# Substitutions in an antibody Fv against an arthropod fatty-acid binding protein

This site mixes greasy strand residues with acidic and glycine-containing loops. An antibody must cover the nonpolar surface while satisfying the charges and exposed backbone beside it. The target is an arthropod protein of the lipocalin / cytosolic fatty-acid binding family.

Target sequence: MGNAATPTVEITLEGDTYAMKTITAFKTTEIKFKLGEEFEETTADGRVVKSTVTLDGNKMTHSQVGDKEKKEKDSVLLREFTDTEMLMECKVDDIVSKRVYKRQD

Starting antibody: VH: EVKLQESGGGLVQPGGSLKLSCATSGFDISKYDLYWVRQTPEKRLEWVAYIGVLVFMRYYPDTVKGRFTISRDNAKNTLYLQMSRLKSEDTAMYYCARGGNGREPAYWGQGTTVTVSS VL: DIVLTQSPSSLSASLGDTITITCHASQNVKNFLSWYQQKPGNIPKLLIYKASNLHTGVPSRFSGSGSGTGFTLTISSLQPEDIATYYCQQHLSLPLTFGGGTKLEIK

All structures and binding effects described here come from computation, not from experiment. Residues are numbered sequentially along each chain, without an antibody numbering scheme. Each variant is built on and compared with the baseline, the best design up to that point.

1. Heavy-chain V53W and L54V together rank far worse. In the baseline, both CDR-H2 residues rest against target Leu55, with Val53 also reaching target Gly57 and Leu54 reaching target Asn58 and Phe81. The variant has no reliable modelled position. Enlarging one side chain while shortening its neighbor may spoil the fit.

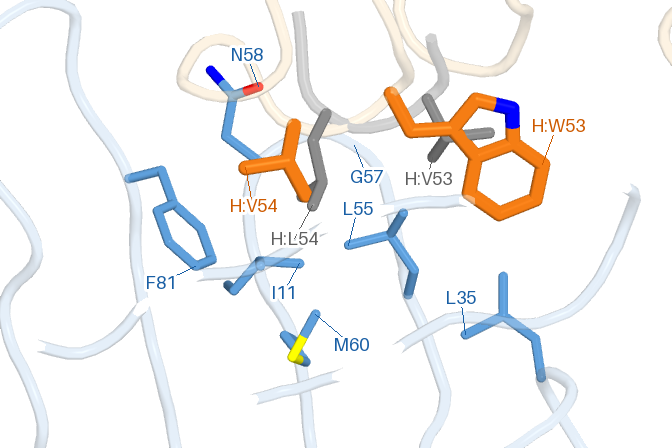
Heavy-chain V53W and L54V near target Leu55, Gly57, Asn58 and Phe81, with old side chains gray, new ones orange and target residues blue. Each close-up shows one of several predicted models, with close polar atoms joined by dashes; the text counts only contacts that most of the models share.

2. Light-chain F32D and L92G are predicted to impair binding severely. Phe32 in CDR-L1 covers target Gly15 and Asp16, while Leu92 in CDR-L3 lies against target Glu14 and forms a backbone hydrogen bond with Gly15. The new complex cannot be modelled with confidence, plausibly because nonpolar cover disappears and a carboxylate faces an acidic loop.

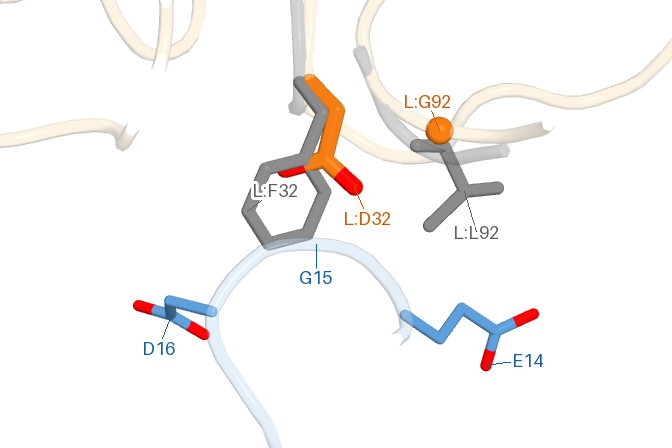
Light-chain F32D and L92G laid onto the baseline pose beside target Glu14, Gly15 and Asp16.

3. With heavy-chain Y50N and V55S, predicted affinity increases. In CDR-H2, Tyr50 only grazed target Leu13, and Asn50 has no lasting contact. Ser55 gives up valine's packing against target Asn58 but keeps the backbone hydrogen bond, and heavy-chain Met57 gains target Tyr18. The loop may settle more favorably, though neither substitution can be credited alone. This becomes the baseline.

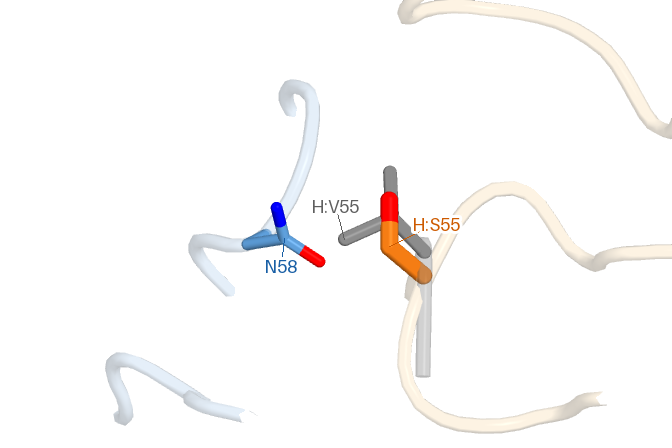
Heavy-chain V55S beside target Asn58.

4. Heavy-chain N50Y and Y59F rank worse. The restored Tyr50 again just brushes target Leu13, while Phe59 in CDR-H2 loses tyrosine's faint contact with target Ile11 and Thr12. Neither ring is well seated. Heavy-chain Arg103 gains packing and a hydrogen bond with target Tyr18, evidently without compensating.

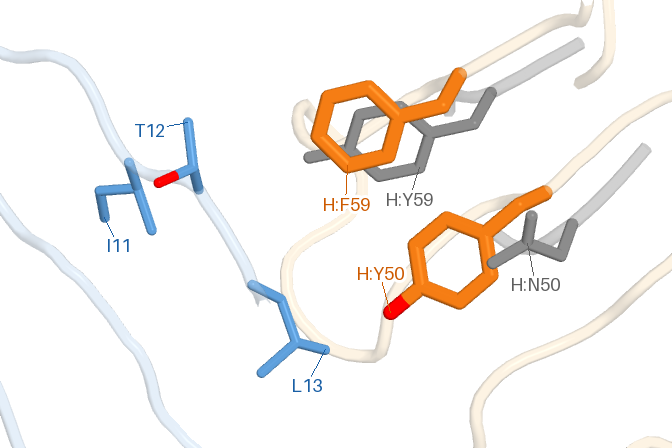
Heavy-chain N50Y and Y59F near target Ile11, Thr12 and Leu13.

5. Heavy-chain M57L is predicted to diminish binding. Methionine lies across target Ile11, Thr12 and Tyr18, whereas leucine makes only glancing contacts. New hydrogen bonds form to target Glu14 and Gly15, but CDR-H2 loses its contacts with target Asn58 and the salt bridge from heavy-chain Arg58 to target Asp83. A flexible, unbranched side chain probably follows this strand better.

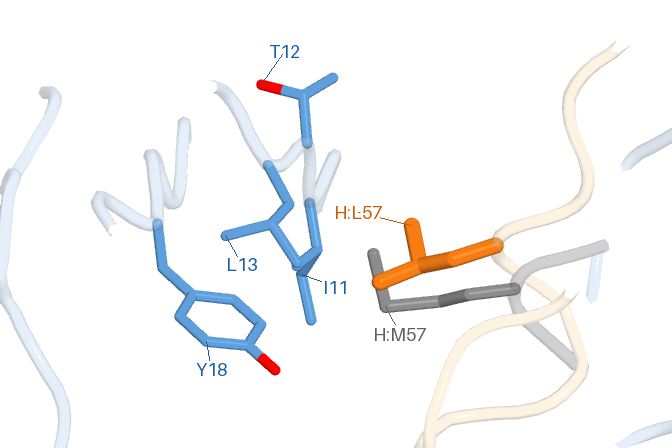
Heavy-chain M57L against target Ile11, Thr12, Leu13 and Tyr18.

6. Predicted affinity decreases sharply with heavy-chain L54F. The ring keeps target Leu55 and Phe81 and reaches target Tyr18 and Met60, but leaves target Asn58, which also loses its backbone hydrogen bond with heavy-chain Ser55. Heavy-chain Arg103 gains a hydrogen bond to target Tyr18. The extra bulk may displace the loop, so added hydrophobic contact need not help.

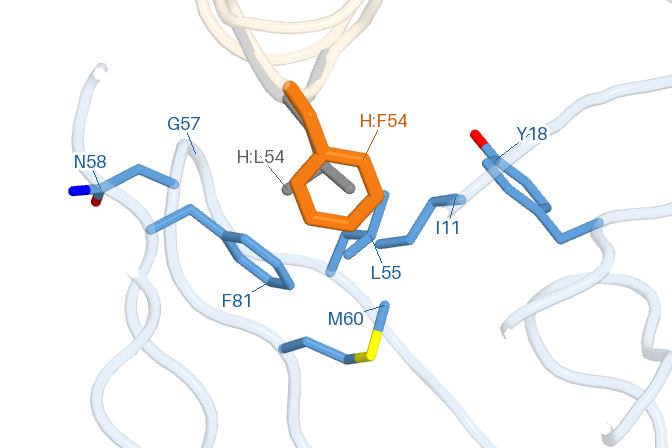
Heavy-chain L54F among target Tyr18, Leu55, Asn58, Met60 and Phe81.

7. Light-chain L96W is predicted to boost binding. Neither residue at this CDR-L3 position contacts the target steadily. Elsewhere, heavy-chain Ser30 gains hydrogen bonds to target Asp56 and the Gly57 backbone, although heavy-chain Asp28 approaches the like charge of Asp56. The effect seems indirect, perhaps through repacking between the antibody chains. Trp96 joins the baseline.

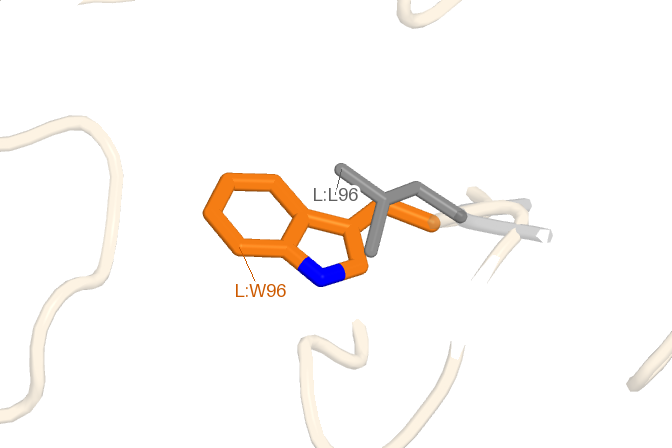
Light-chain L96W, with no target residue close enough to be drawn.

8. Heavy-chain N50Y and Y59F, applied to this baseline, rank better. Both positions lacked steady contacts, but Tyr50 now sits against target Leu13, and Phe59 against Thr12 and Leu13. Heavy-chain Phe56 extends to target Val9, Thr84 and Glu85, while the contacts of heavy-chain Asp28 and Ser30 disappear. Only light-chain Trp96 distinguishes this from variant 4, so it apparently helps the rings seat. Both substitutions are carried forward.

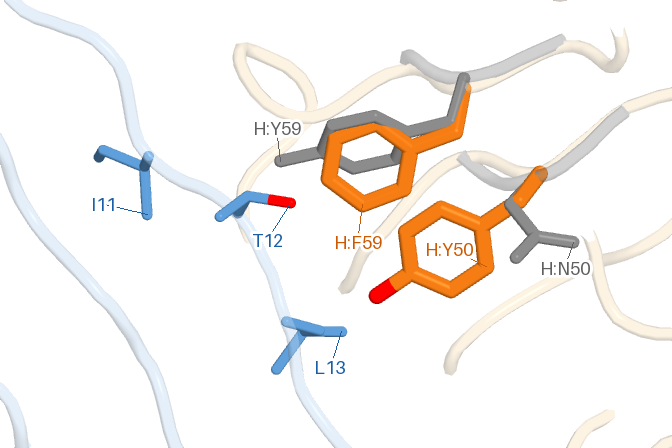
Heavy-chain N50Y and Y59F near target Ile11, Thr12 and Leu13, with the earlier binder laid onto the new pose.

9. Heavy-chain L54Y with light-chain F32W is predicted to impair binding. Trp32 covers target Gly15 and Asp16 as phenylalanine did, but Tyr54 trades target Leu55, Asn58 and Phe81 for Gly57. Heavy-chain Phe56 gains target Leu55 but loses Val9, Thr84 and Glu85. As in variant 6, a ring at position 54 looks like a poor fit.

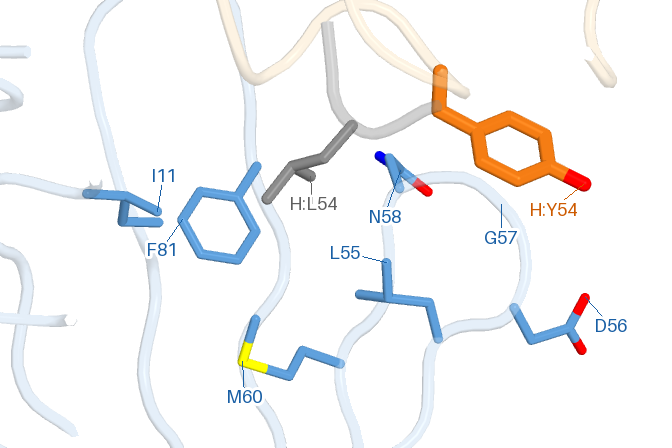
Heavy-chain L54Y near target Leu55, Gly57, Asn58 and Phe81.

10. Light-chain K50Y and L94M leave predicted affinity about the same. In CDR-L2, a hydrogen bond from Tyr50 replaces the salt bridge to target Asp16. In CDR-L3, Met94 meets target Leu13 more firmly than leucine did, but heavy-chain Phe59 loses that contact. These exchanges may cancel, and the baseline stays.

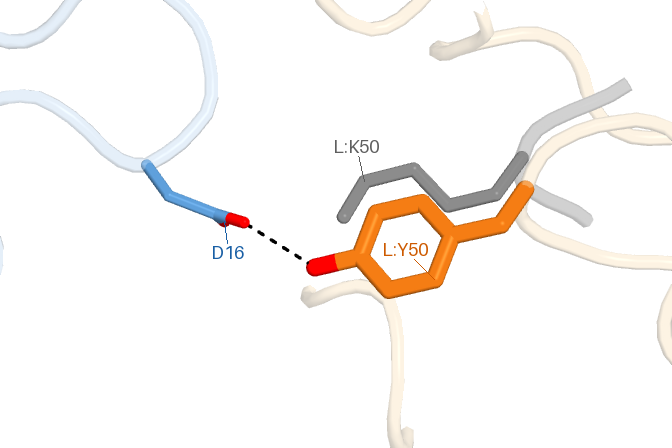
Light-chain K50Y beside target Asp16.

11. Heavy-chain F59G and light-chain S93D rank much worse, and the placement of the antibody becomes uncertain. Glycine removes the ring that covers target Thr12 and Leu13. Aspartate replaces a CDR-L3 serine that hydrogen-bonds to target Glu14, so repulsion may add to the lost packing.

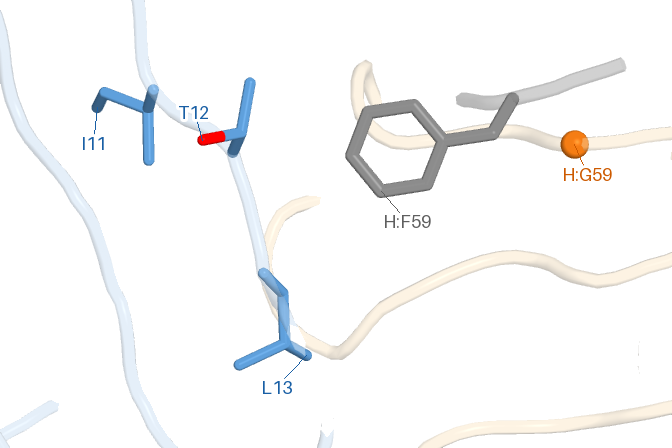
Heavy-chain F59G near target Ile11, Thr12 and Leu13.

12. Heavy-chain G102A is predicted to diminish binding greatly. This CDR-H3 glycine has no steady target contact, and alanine just skims target Asp16. Yet heavy-chain Phe59 loses target Leu13, and heavy-chain Arg58 loses a backbone hydrogen bond to target Arg103. The loop may need glycine's backbone freedom, or lack room for even a methyl group.

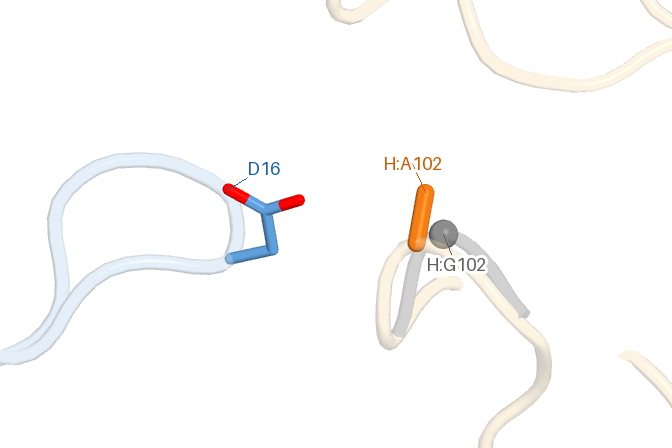
Heavy-chain G102A near target Asp16, with the earlier binder laid onto the new pose.

13. Heavy-chain M57P and light-chain L92V bring a large decrease in predicted affinity. Methionine spans target Ile11, Thr12, Leu13 and Tyr18, while proline only grazes Ile11. Val92 keeps the backbone bond to target Gly15 but falls short of Glu14. Heavy-chain Phe56 also loses several contacts, suggesting that proline distorts CDR-H2.

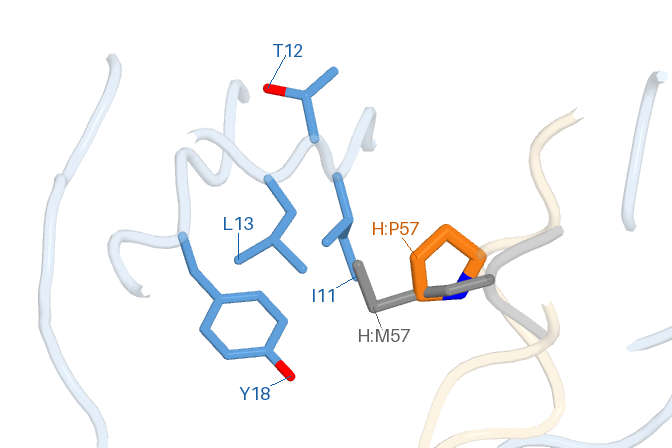
Heavy-chain M57P near target Ile11, Thr12, Leu13 and Tyr18.

14. Heavy-chain F59Y and G102S rank far below the baseline. Tyr59 makes only light contact with target Thr12 and Leu13, and Ser102 brushes target Asp16. Heavy-chain Arg58 regains its salt bridge to target Asp83, but heavy-chain Phe56 loses target Val9, Thr84 and Glu85. Given variant 12, replacing the glycine could explain much of the decline.

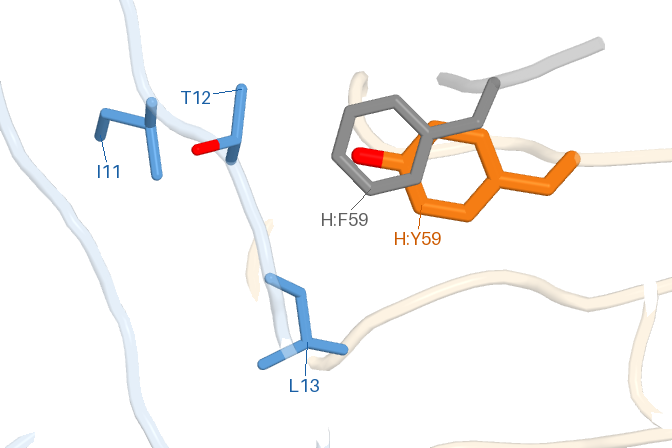
Heavy-chain F59Y near target Ile11, Thr12 and Leu13.

15. Heavy-chain S55E and light-chain F32W rank about level with the baseline, which is retained. Glu55, like serine, hardly reaches target Asp83. Trp32 preserves the cover over target Gly15 and Asp16, though light-chain Lys50 loses its salt bridge to Asp16. Either ring seems acceptable here, which further implicates heavy-chain Tyr54 in variant 9.

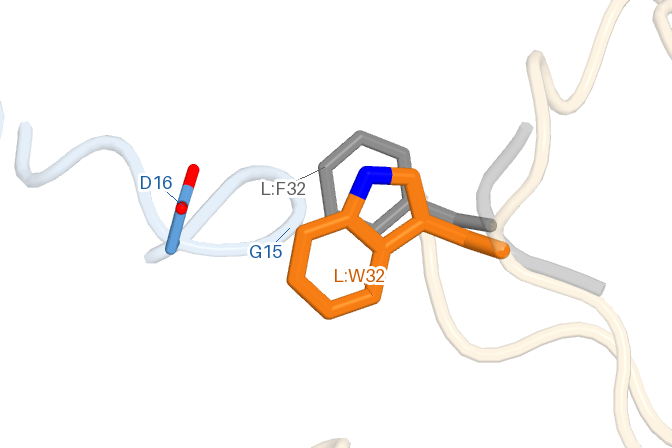
Light-chain F32W over target Gly15 and Asp16.

16. Heavy-chain F59S with light-chain L92R is predicted to impair binding heavily, and no dependable complex emerges. Serine is too small to replace the ring over target Thr12 and Leu13. Arginine might in principle pair with target Glu14, which leucine lay against, but its charge does not rescue this combination.

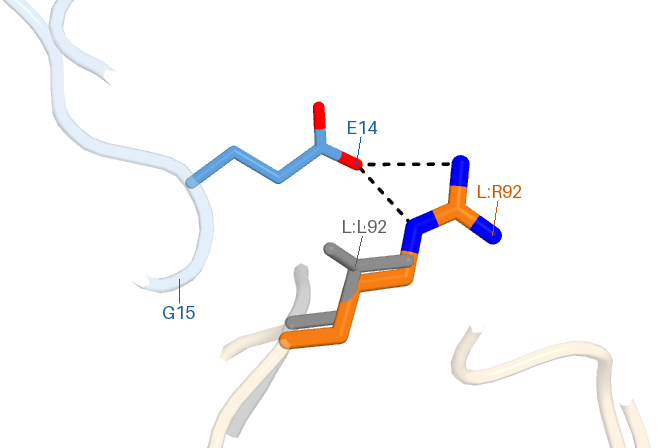
Light-chain L92R near target Glu14 and Gly15.

17. Predicted affinity falls steeply with heavy-chain F59T and light-chain L92K, again without a trustworthy pose. Nonpolar contacts with target Thr12, Leu13 and Glu14 give way to a small polar residue and a cation. Because both positions change, their individual costs remain unknown.

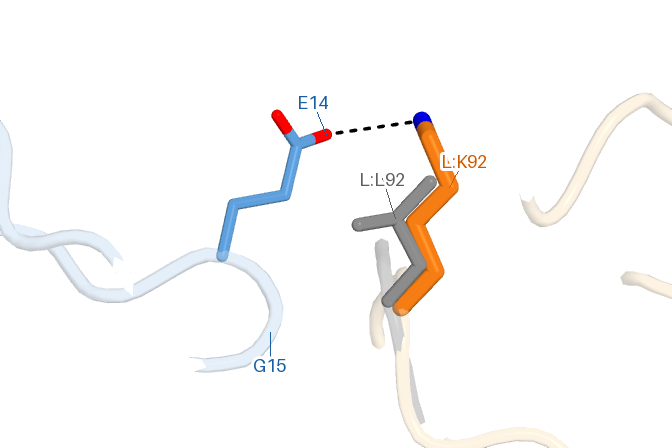
Light-chain L92K near target Glu14 and Gly15.

18. Heavy-chain F59H and light-chain L92F rank worse. His59 keeps target Thr12 and hydrogen-bonds to the target Ile11 backbone, but loses Leu13. Phe92 lies against target Glu14 and Gly15 and keeps the backbone bond. Rings may explain why the drop is milder than in variants 16 and 17, though the new hydrogen bond seems a poor trade for covering Leu13.

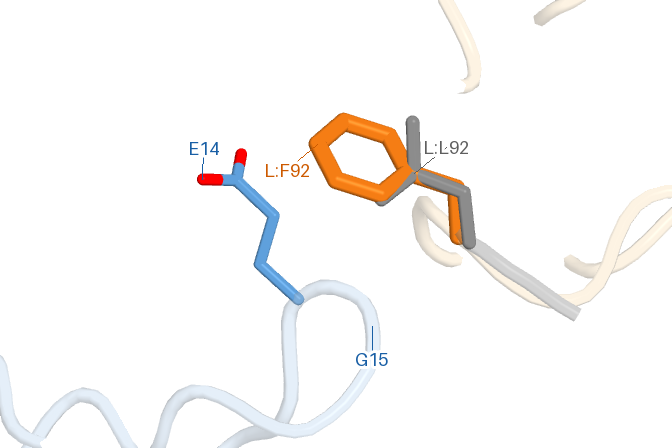
Light-chain L92F beside target Glu14 and Gly15.

Variant 8 is the best design overall, ranking far better than the start with a confidently predicted interface. Its net substitutions are heavy-chain V55S and Y59F and light-chain L96W.

Final antibody: VH: EVKLQESGGGLVQPGGSLKLSCATSGFDISKYDLYWVRQTPEKRLEWVAYIGVLSFMRFYPDTVKGRFTISRDNAKNTLYLQMSRLKSEDTAMYYCARGGNGREPAYWGQGTTVTVSS VL: DIVLTQSPSSLSASLGDTITITCHASQNVKNFLSWYQQKPGNIPKLLIYKASNLHTGVPSRFSGSGSGTGFTLTISSLQPEDIATYYCQQHLSLPWTFGGGTKLEIK

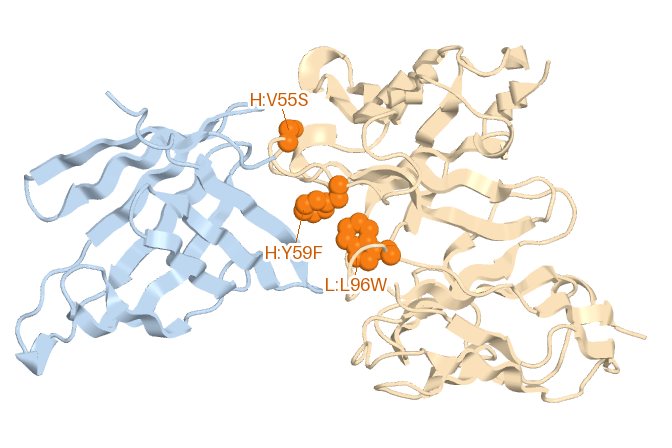
The final complex, with the target pale blue, the antibody pale orange and side chains that differ from the start as orange spheres.

For this target, the predictions favor a closely fitted, largely nonpolar CDR-H2. On the heavy chain, that means leucine at 54 against target Leu55 and Phe81, phenylalanine at 56 between target Val9, Ile11 and Phe81, and flexible methionine at 57 along target Ile11 to Leu13. Heavy-chain Tyr50 and Phe59 cover target Leu13, a pairing favored only with light-chain Trp96 present. Heavy-chain Arg58 and Arg103 add hydrogen bonds to the target Asp83 backbone and Tyr18.

At the acidic loop from target Glu14 to Asp16, they favor light-chain residues that combine cover with polar partners: an aromatic at 32, leucine at 92, serine at 93, and lysine or perhaps tyrosine at 50.

They disfavor rings at heavy-chain 54, leucine or proline at heavy-chain 57, and replacing heavy-chain Gly102. On the less certain evidence of paired substitutions, they also disfavor small or polar residues at heavy-chain 59, cations at light-chain 92, and carboxylates facing the acidic loop.